Biochemist: What is the target, and where does the binder sit?

Structural biologist: It is a biotin-requiring enzyme from Clostridia, possibly just one domain. A helical minibinder lies across strands and loops that mix hydrophobic and charged side chains. All structures and outcomes here are computed, so experiments might show otherwise.

Biochemist: The target sequence is: MEVKARIPGKVISLSVKEGDTVKTRALLAVMEAMKMEQPVASPVDGVVKKINVNVGDKVKSGDVLMSIE

The starting binder is: MTPEQVELELELIFYRGIIRRHLANGRVTLAEAEEFLSNVRLKHANLRRRVRRHGSDSAEILRLFRQARRAVRALERRVARMRQ

Modelled complex:
């Protein structure tokens, strides 16, 4: 499953790395959007397969942040 | 639980925490508090719409929304006191 940015913003932090096991609702990342920190939650249980962004990256709505398998 | 509900739960928890951290900061100026309240009100309106759309059948989301709303009210009271 691809985890996508809902709205445009900037990646402030990553809370996981490739290979990590995550559960539904796990914090994956924090973004800044609309002048406020926004959490990115895992929608599923799984393993982080690939992280497509780095801290500091600006992303658009729909950009893939990472994939969970 | 739907992916939208999962995201909404975490956002409500996180948002309340941000407000509570701001309220705990005794060194906030009026200008900073007013700017923060303005941003909080915009985010709260967004969350309220999403709770109505995706969370109205979830007791947990409704509980979290009530807790977040109470935090917003506390922020409003703080700003009002600072303006006196």
């Amino acid at each position: 499953m691809e985890v996508k940015a809902r709205i445009p913003g900037k990646v402030i932090s990553l809370s996981v790395k490739e290979g990590d096991t995550v559960k539904t609702r796990a914090l994956l990342a924090v973004m800044e959007a609309m002048k406020m920190e926004q959490p990115v939650a895992s929608p599923v249980d799984g393993v982080v397969k690939k992280i497509n962004v780095n801290v500091g990256d600006k992303v658009k709505s729909g950009d893939v942040l990472m994939s969970i398998e | 639980m739907t992916p939208e509900q999962v995201e909404l739960e975490l956002e409500l928890i996180f948002y309340r925490g941000i407000i509570r951290r701001h309220l705990a900061n005794g060194r906030v100026t009026l200008a900073e508090a007013e700017e923060f309240l303005s941003n909080v009100r915009l985010k709260h309106a967004n969350l309220r719409r999403r709770v109505r759309r995706h969370g109205s059948d979830s007791a947990e989301i409704l509980r979290l929304f009530r807790q977040a709303r109470r935090a917003v009210r506390a922020l409003e009271r703080r700003v009002a006191r600072m303006r006196q």

What does E7->R + E9->R do in the binder's first helix?

Structural biologist: The variant is predicted to bind more weakly. E7 and E9 form salt bridges with the target's R6 and R25, respectively. Arginines probably repel those partners, though the variant has no reliable pose to confirm it.

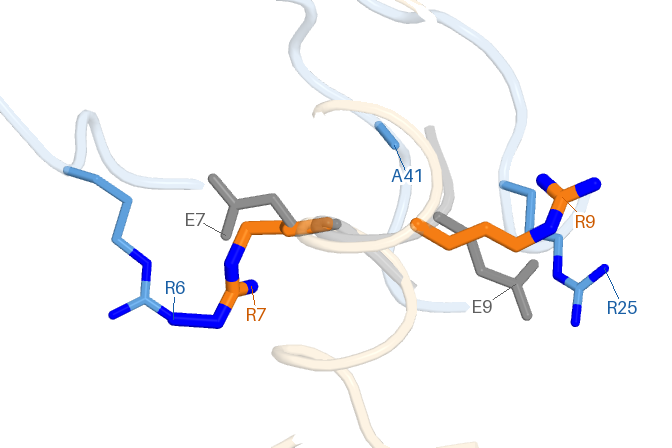
E7->R + E9->R near target R6 and R25, with old side chains gray, new ones orange and target residues blue. Only one of the repeated predictions is pictured each time, with dashes for its possible hydrogen bonds; some don't hold up in repeat predictions, and the text doesn't count them.

Biochemist: And F14->K, further along that helix?

Structural biologist: Weaker binding is predicted. F14 rests against the target's V30, E37 and P39. Lysine's placement is uncertain, but a flexible, charged chain seems a poor substitute for a ring on this largely nonpolar patch.

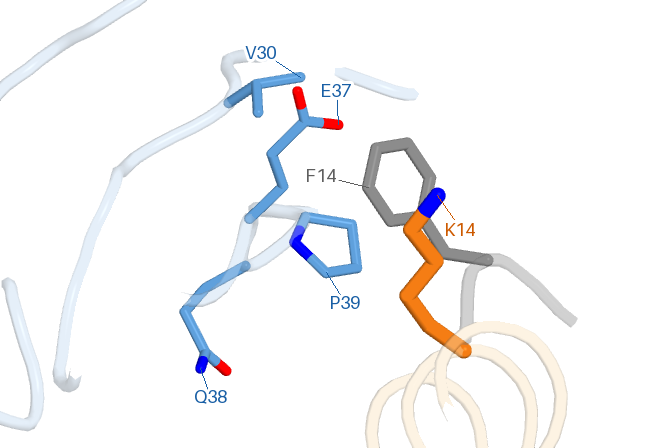
F14->K beside target V30, E37, Q38 and P39.

Biochemist: What about F14->N + V40->N?

Structural biologist: It is expected to bind more weakly, with no dependable pose. The ring goes, as does a second-helix valine that grazes the target's M36. I suspect the ring matters more, but this step cannot separate them.

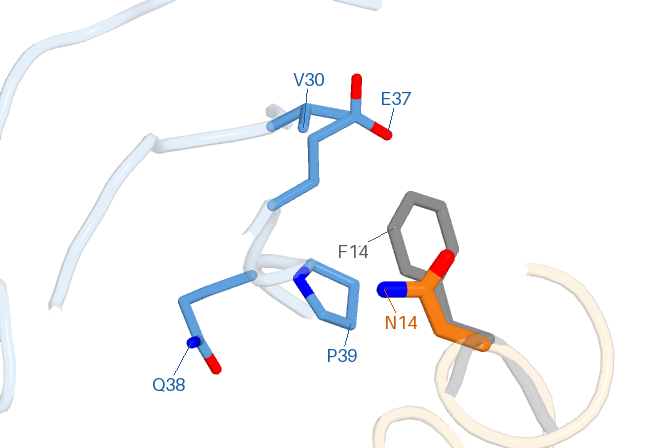
F14->N overlaid on the earlier pose, near target V30, E37 and P39.

Biochemist: How does E9->Y + R21->Y fare?

Structural biologist: Modelled binding weakens. These first-helix residues pair with opposite charges, the target's R25 and E37. Where the tyrosines settle is unclear, but neutral side chains cannot preserve either salt bridge.

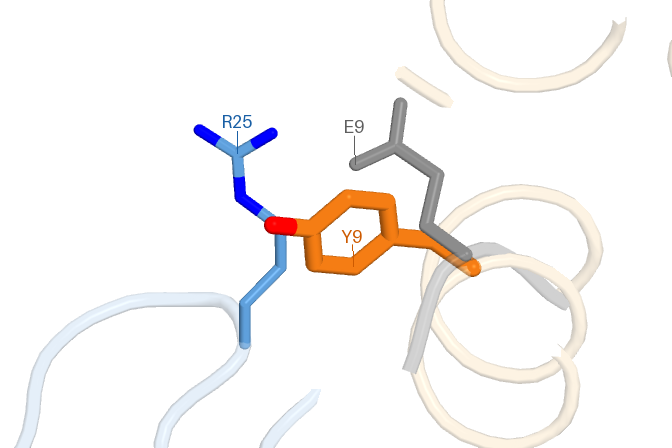
E9->Y overlaid on the earlier pose, beside target R25.

Biochemist: And F36->W, in the second helix?

Structural biologist: That is predicted to bind more weakly. F36 only brushes the target's M36. A larger ring might disturb the binder's own packing, but without a trustworthy pose the contacts give no answer.

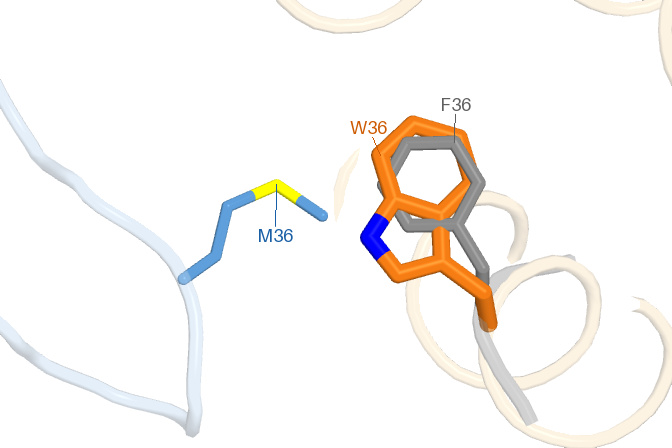
F36->W overlaid on the earlier pose, beside target M36.

Biochemist: What happens with L10->H, in the first helix?

Structural biologist: The prediction is weaker binding. L10 lies against the target's P39 and A41. Histidine cannot be placed reliably, and its rigid, polar ring may suit that nonpolar surface poorly.

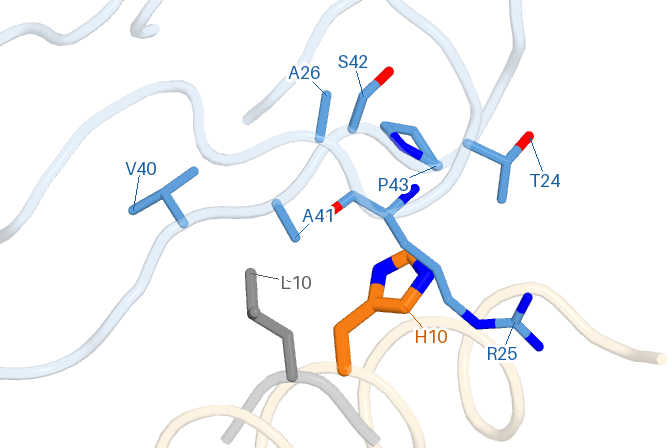
L10->H near target R25, A41 and P43.

Biochemist: And R21->V + V40->D?

Structural biologist: This pair is modelled to bind more weakly, in an uncertain orientation. Valine cannot keep the salt bridge to the target's E37, and aspartate puts a charge where V40 skims the target's M36. Either could be responsible.

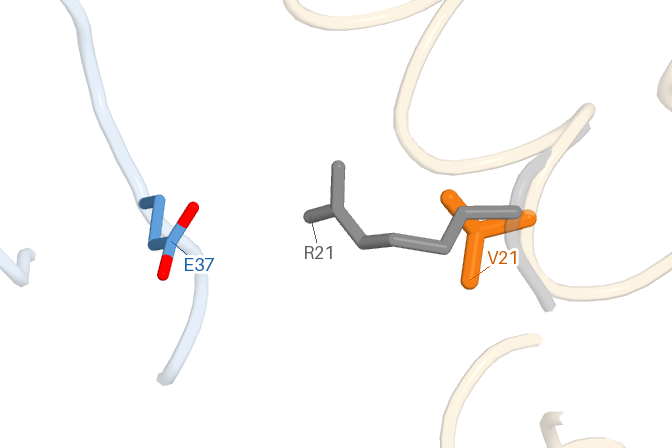
R21->V overlaid on the earlier pose, beside target E37.

Biochemist: What does E9->R do alone?

Structural biologist: It is predicted to bind more weakly, so this reversal is harmful even with E7 intact. No clear pose emerges, but trading attraction to the target's R25 for repulsion is a plausible cause.

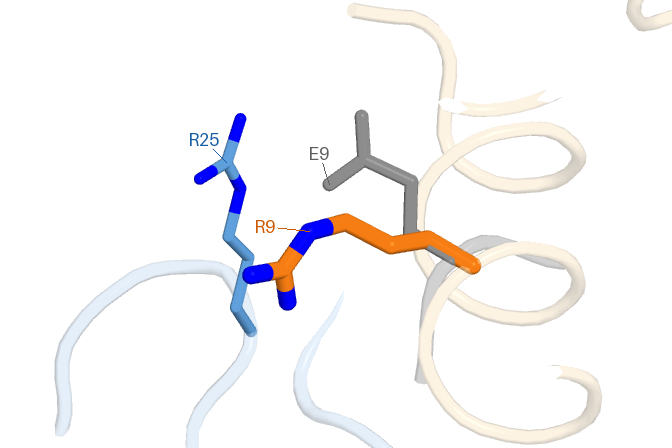
E9->R beside target R25.

Biochemist: And V28->K, in a binder loop?

Structural biologist: Predicted binding is essentially unchanged. Neither side chain keeps contact with the target. Elsewhere, M1 meets the target's R25 and N39 its M36, without evident benefit, so the replacement is dropped.

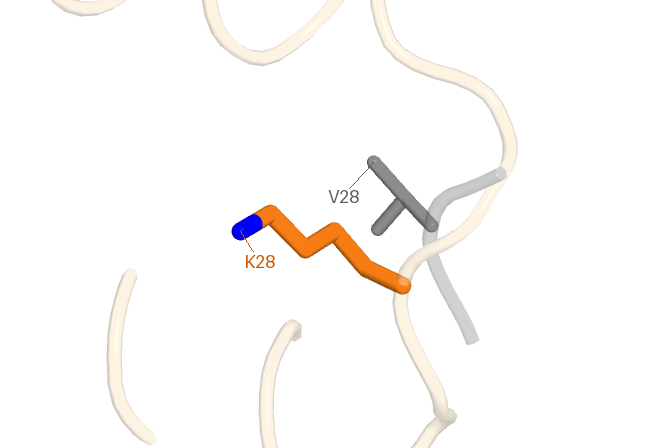
V28->K, with no target residue close enough to draw.

Biochemist: What about F36->V?

Structural biologist: Binding is expected to weaken, and the pose is unresolved. Since both larger and smaller replacements fare worse, phenylalanine may provide a fit that its slight contact with the target's M36 understates.

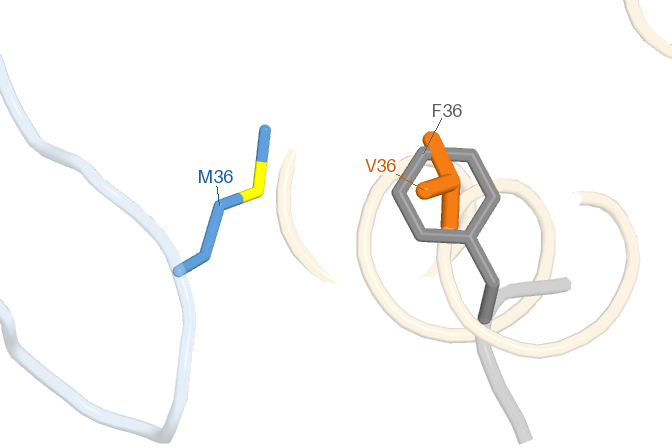
F36->V beside target M36.

Biochemist: And M1->S + V40->A?

Structural biologist: Computed binding stays about level. Like the originals, the N-terminal serine just grazes the target's R25, and the alanine its M36. Elsewhere, E11 gains a salt bridge to target R6 and F36 settles against target M36, but K43 brings a like charge near R6. The starting binder remains the best design so far.

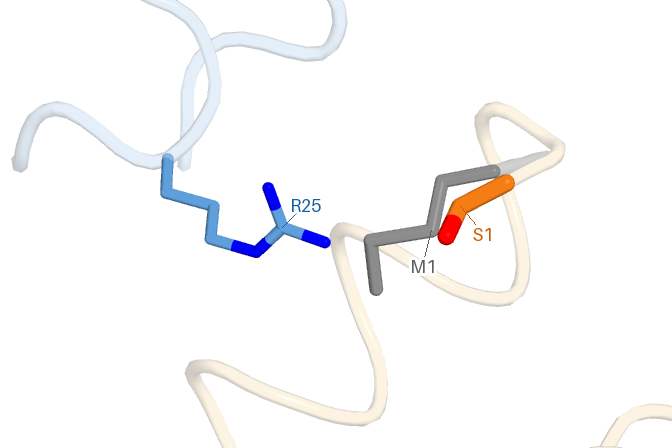
M1->S beside target R25.

Biochemist: What comes of E7->A + I18->N, both in the first helix?

Structural biologist: It is predicted to bind far more tightly and becomes the best design so far. N18 keeps isoleucine's packing against the target's M36 and E37, and adds a hydrogen bond to the E37 backbone. An amide is well suited to a strand's exposed backbone groups.

A7 gives up the salt bridge to the target's R6, but E11 takes it over. M1 also closes against target R25, and F36 against target M36. The hydrogen bond is an appealing explanation, although neither replacement is tested alone.

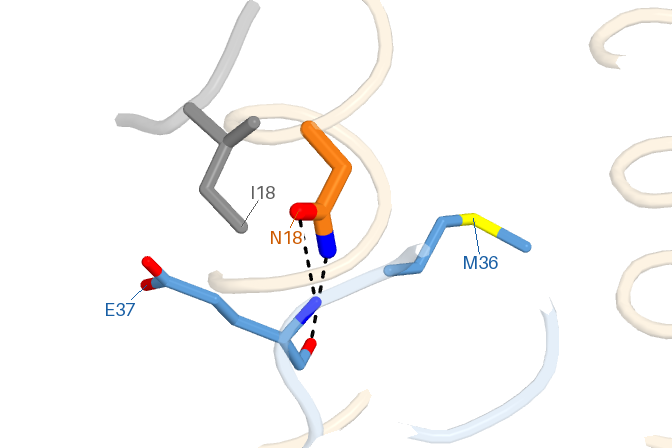
I18->N beside target M36 and E37.

Biochemist: On that background, what does Y15->L do?

Structural biologist: Predicted binding tightens, so leucine is carried forward. Both residues only skim the target's M36 from the first helix, which explains little. New packing appears elsewhere: A7 with the target's R6, F14 with its Q38 and L42 with its M34. Perhaps the smaller side chain lets the helices seat better.

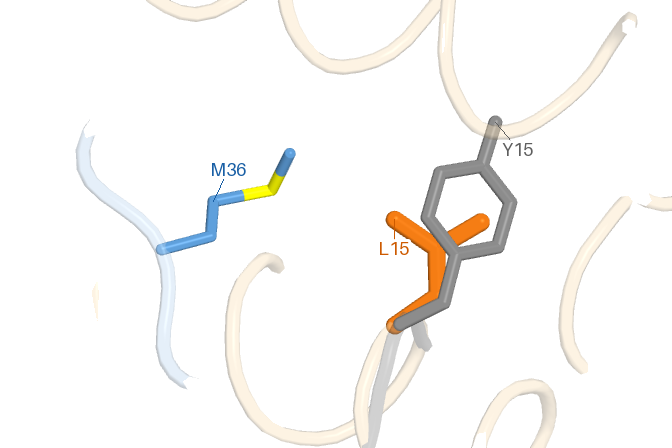
Y15->L beside target M36.

Biochemist: And adding L10->A?

Structural biologist: That is modelled to bind more tightly, giving a new best design so far. Leucine touches the target's L27, P39 and A41, whereas alanine keeps only P39. V6 now reaches target A41, while K43 loses its packing against target M36. Less bulk may let the helix sit closer, which would also fit histidine's poor showing.

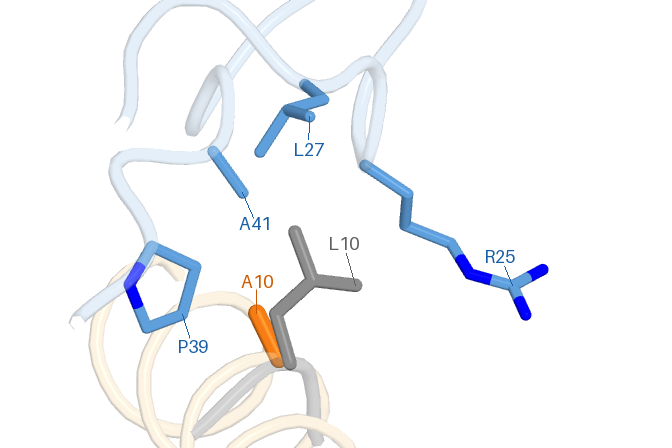
L10->A near target R25, L27, P39 and A41.

Biochemist: What about V6->H, early in that helix?

Structural biologist: Much weaker binding is predicted. Valine nestles against the target's R25 and A41. Histidine keeps R25 but exchanges A41 for the target's T24, and the binder's M1 loses its hold on R25. A compact, nonpolar side chain seems to fit better here.

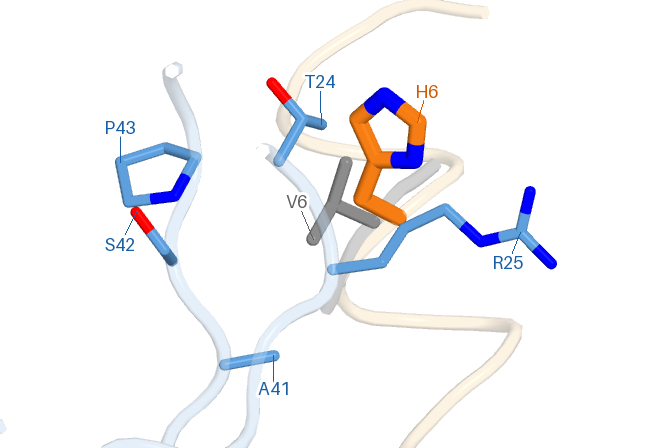
V6->H near target T24, R25 and A41.

Biochemist: And A10->W + N39->I?

Structural biologist: The pair is expected to bind far more weakly. Tryptophan extends beyond the target's P39 to L27 and A41, and hydrogen-bonds to its R25 backbone. In the second helix, isoleucine still touches target M34 but lacks asparagine's hydrogen bond to that backbone.

Although K43 regains target M36, the binder's V6, A7 and L42 lose their packing with target A41, R6 and M34, respectively. Tryptophan may prop the binder away, or the lost hydrogen bond may be costly. This step cannot tell which.

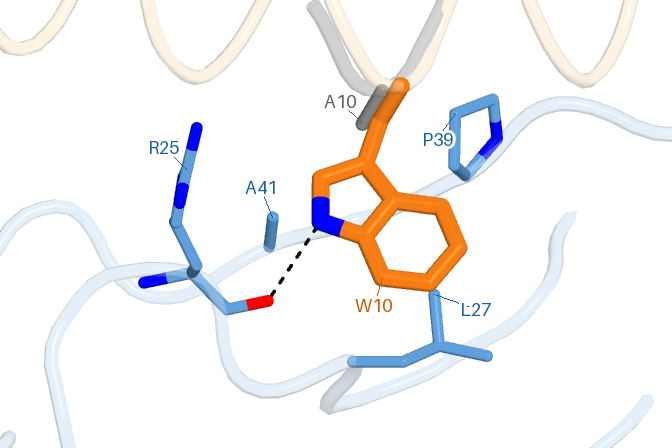
A10->W near target R25, L27, P39 and A41.

Biochemist: What does F14->I do?

Structural biologist: It is predicted to bind much more weakly. Phenylalanine spans the target's L27, V30, E37, Q38 and P39, while isoleucine reaches only E37 and P39. V6 also loses target A41. Alongside the lysine and asparagine variants, this suggests that the patch needs a ring's breadth as well as hydrophobicity.

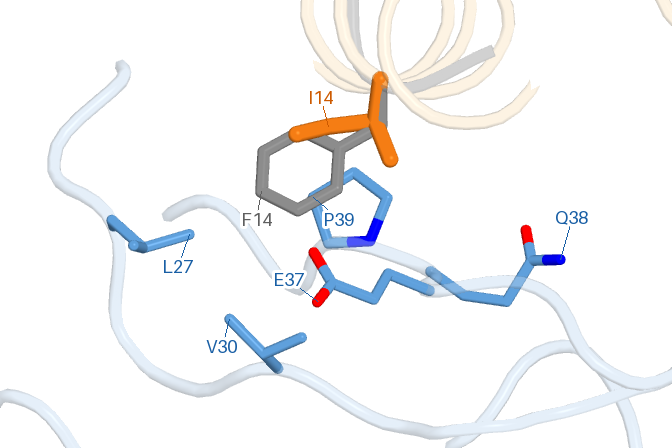
F14->I near target L27, V30, E37, Q38 and P39.

Biochemist: Which design is best overall?

Structural biologist: The one carrying E7->A + L10->A + Y15->L + I18->N. It is predicted to bind far more tightly than the start, with a confidently modelled interface.

Its sequence is: MTPEQVALEAELIFLRGNIRRHLANGRVTLAEAEEFLSNVRLKHANLRRRVRRHGSDSAEILRLFRQARRAVRALERRVARMRQ

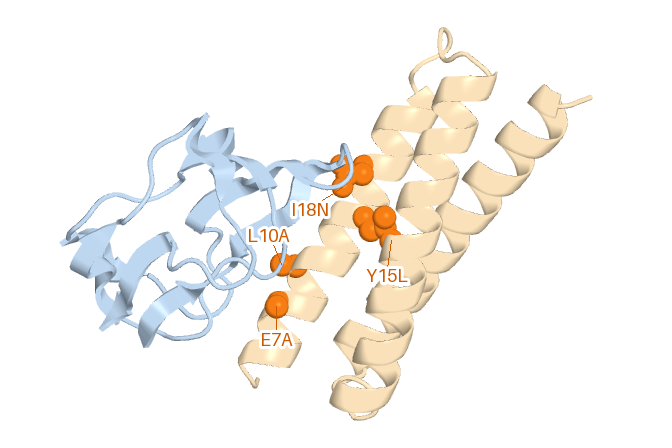
The final complex, with the target pale blue, the binder pale orange and side chains that differ from the start as orange spheres.

Biochemist: So what does this target want from a binder?

Structural biologist: The predictions favor a first helix with aromatic F14 spread over the target's strands, compact V6 and small A10 nearby, and leucine over tyrosine at position 15. They favor A7 and N18 together, with the amide bonding to the target's backbone. Charges are complementary: E9, E11 and R21 face the target's R25, R6 and E37. On the second helix, the preferred design keeps F36 against target M36 and N39 bonded to the target's M34 backbone.

They disfavor a positive charge at binder position 9, histidine at 6 or 10, losing the ring at 14, and resizing F36. Bulk at position 10 is suspect too, even when it touches more of the target.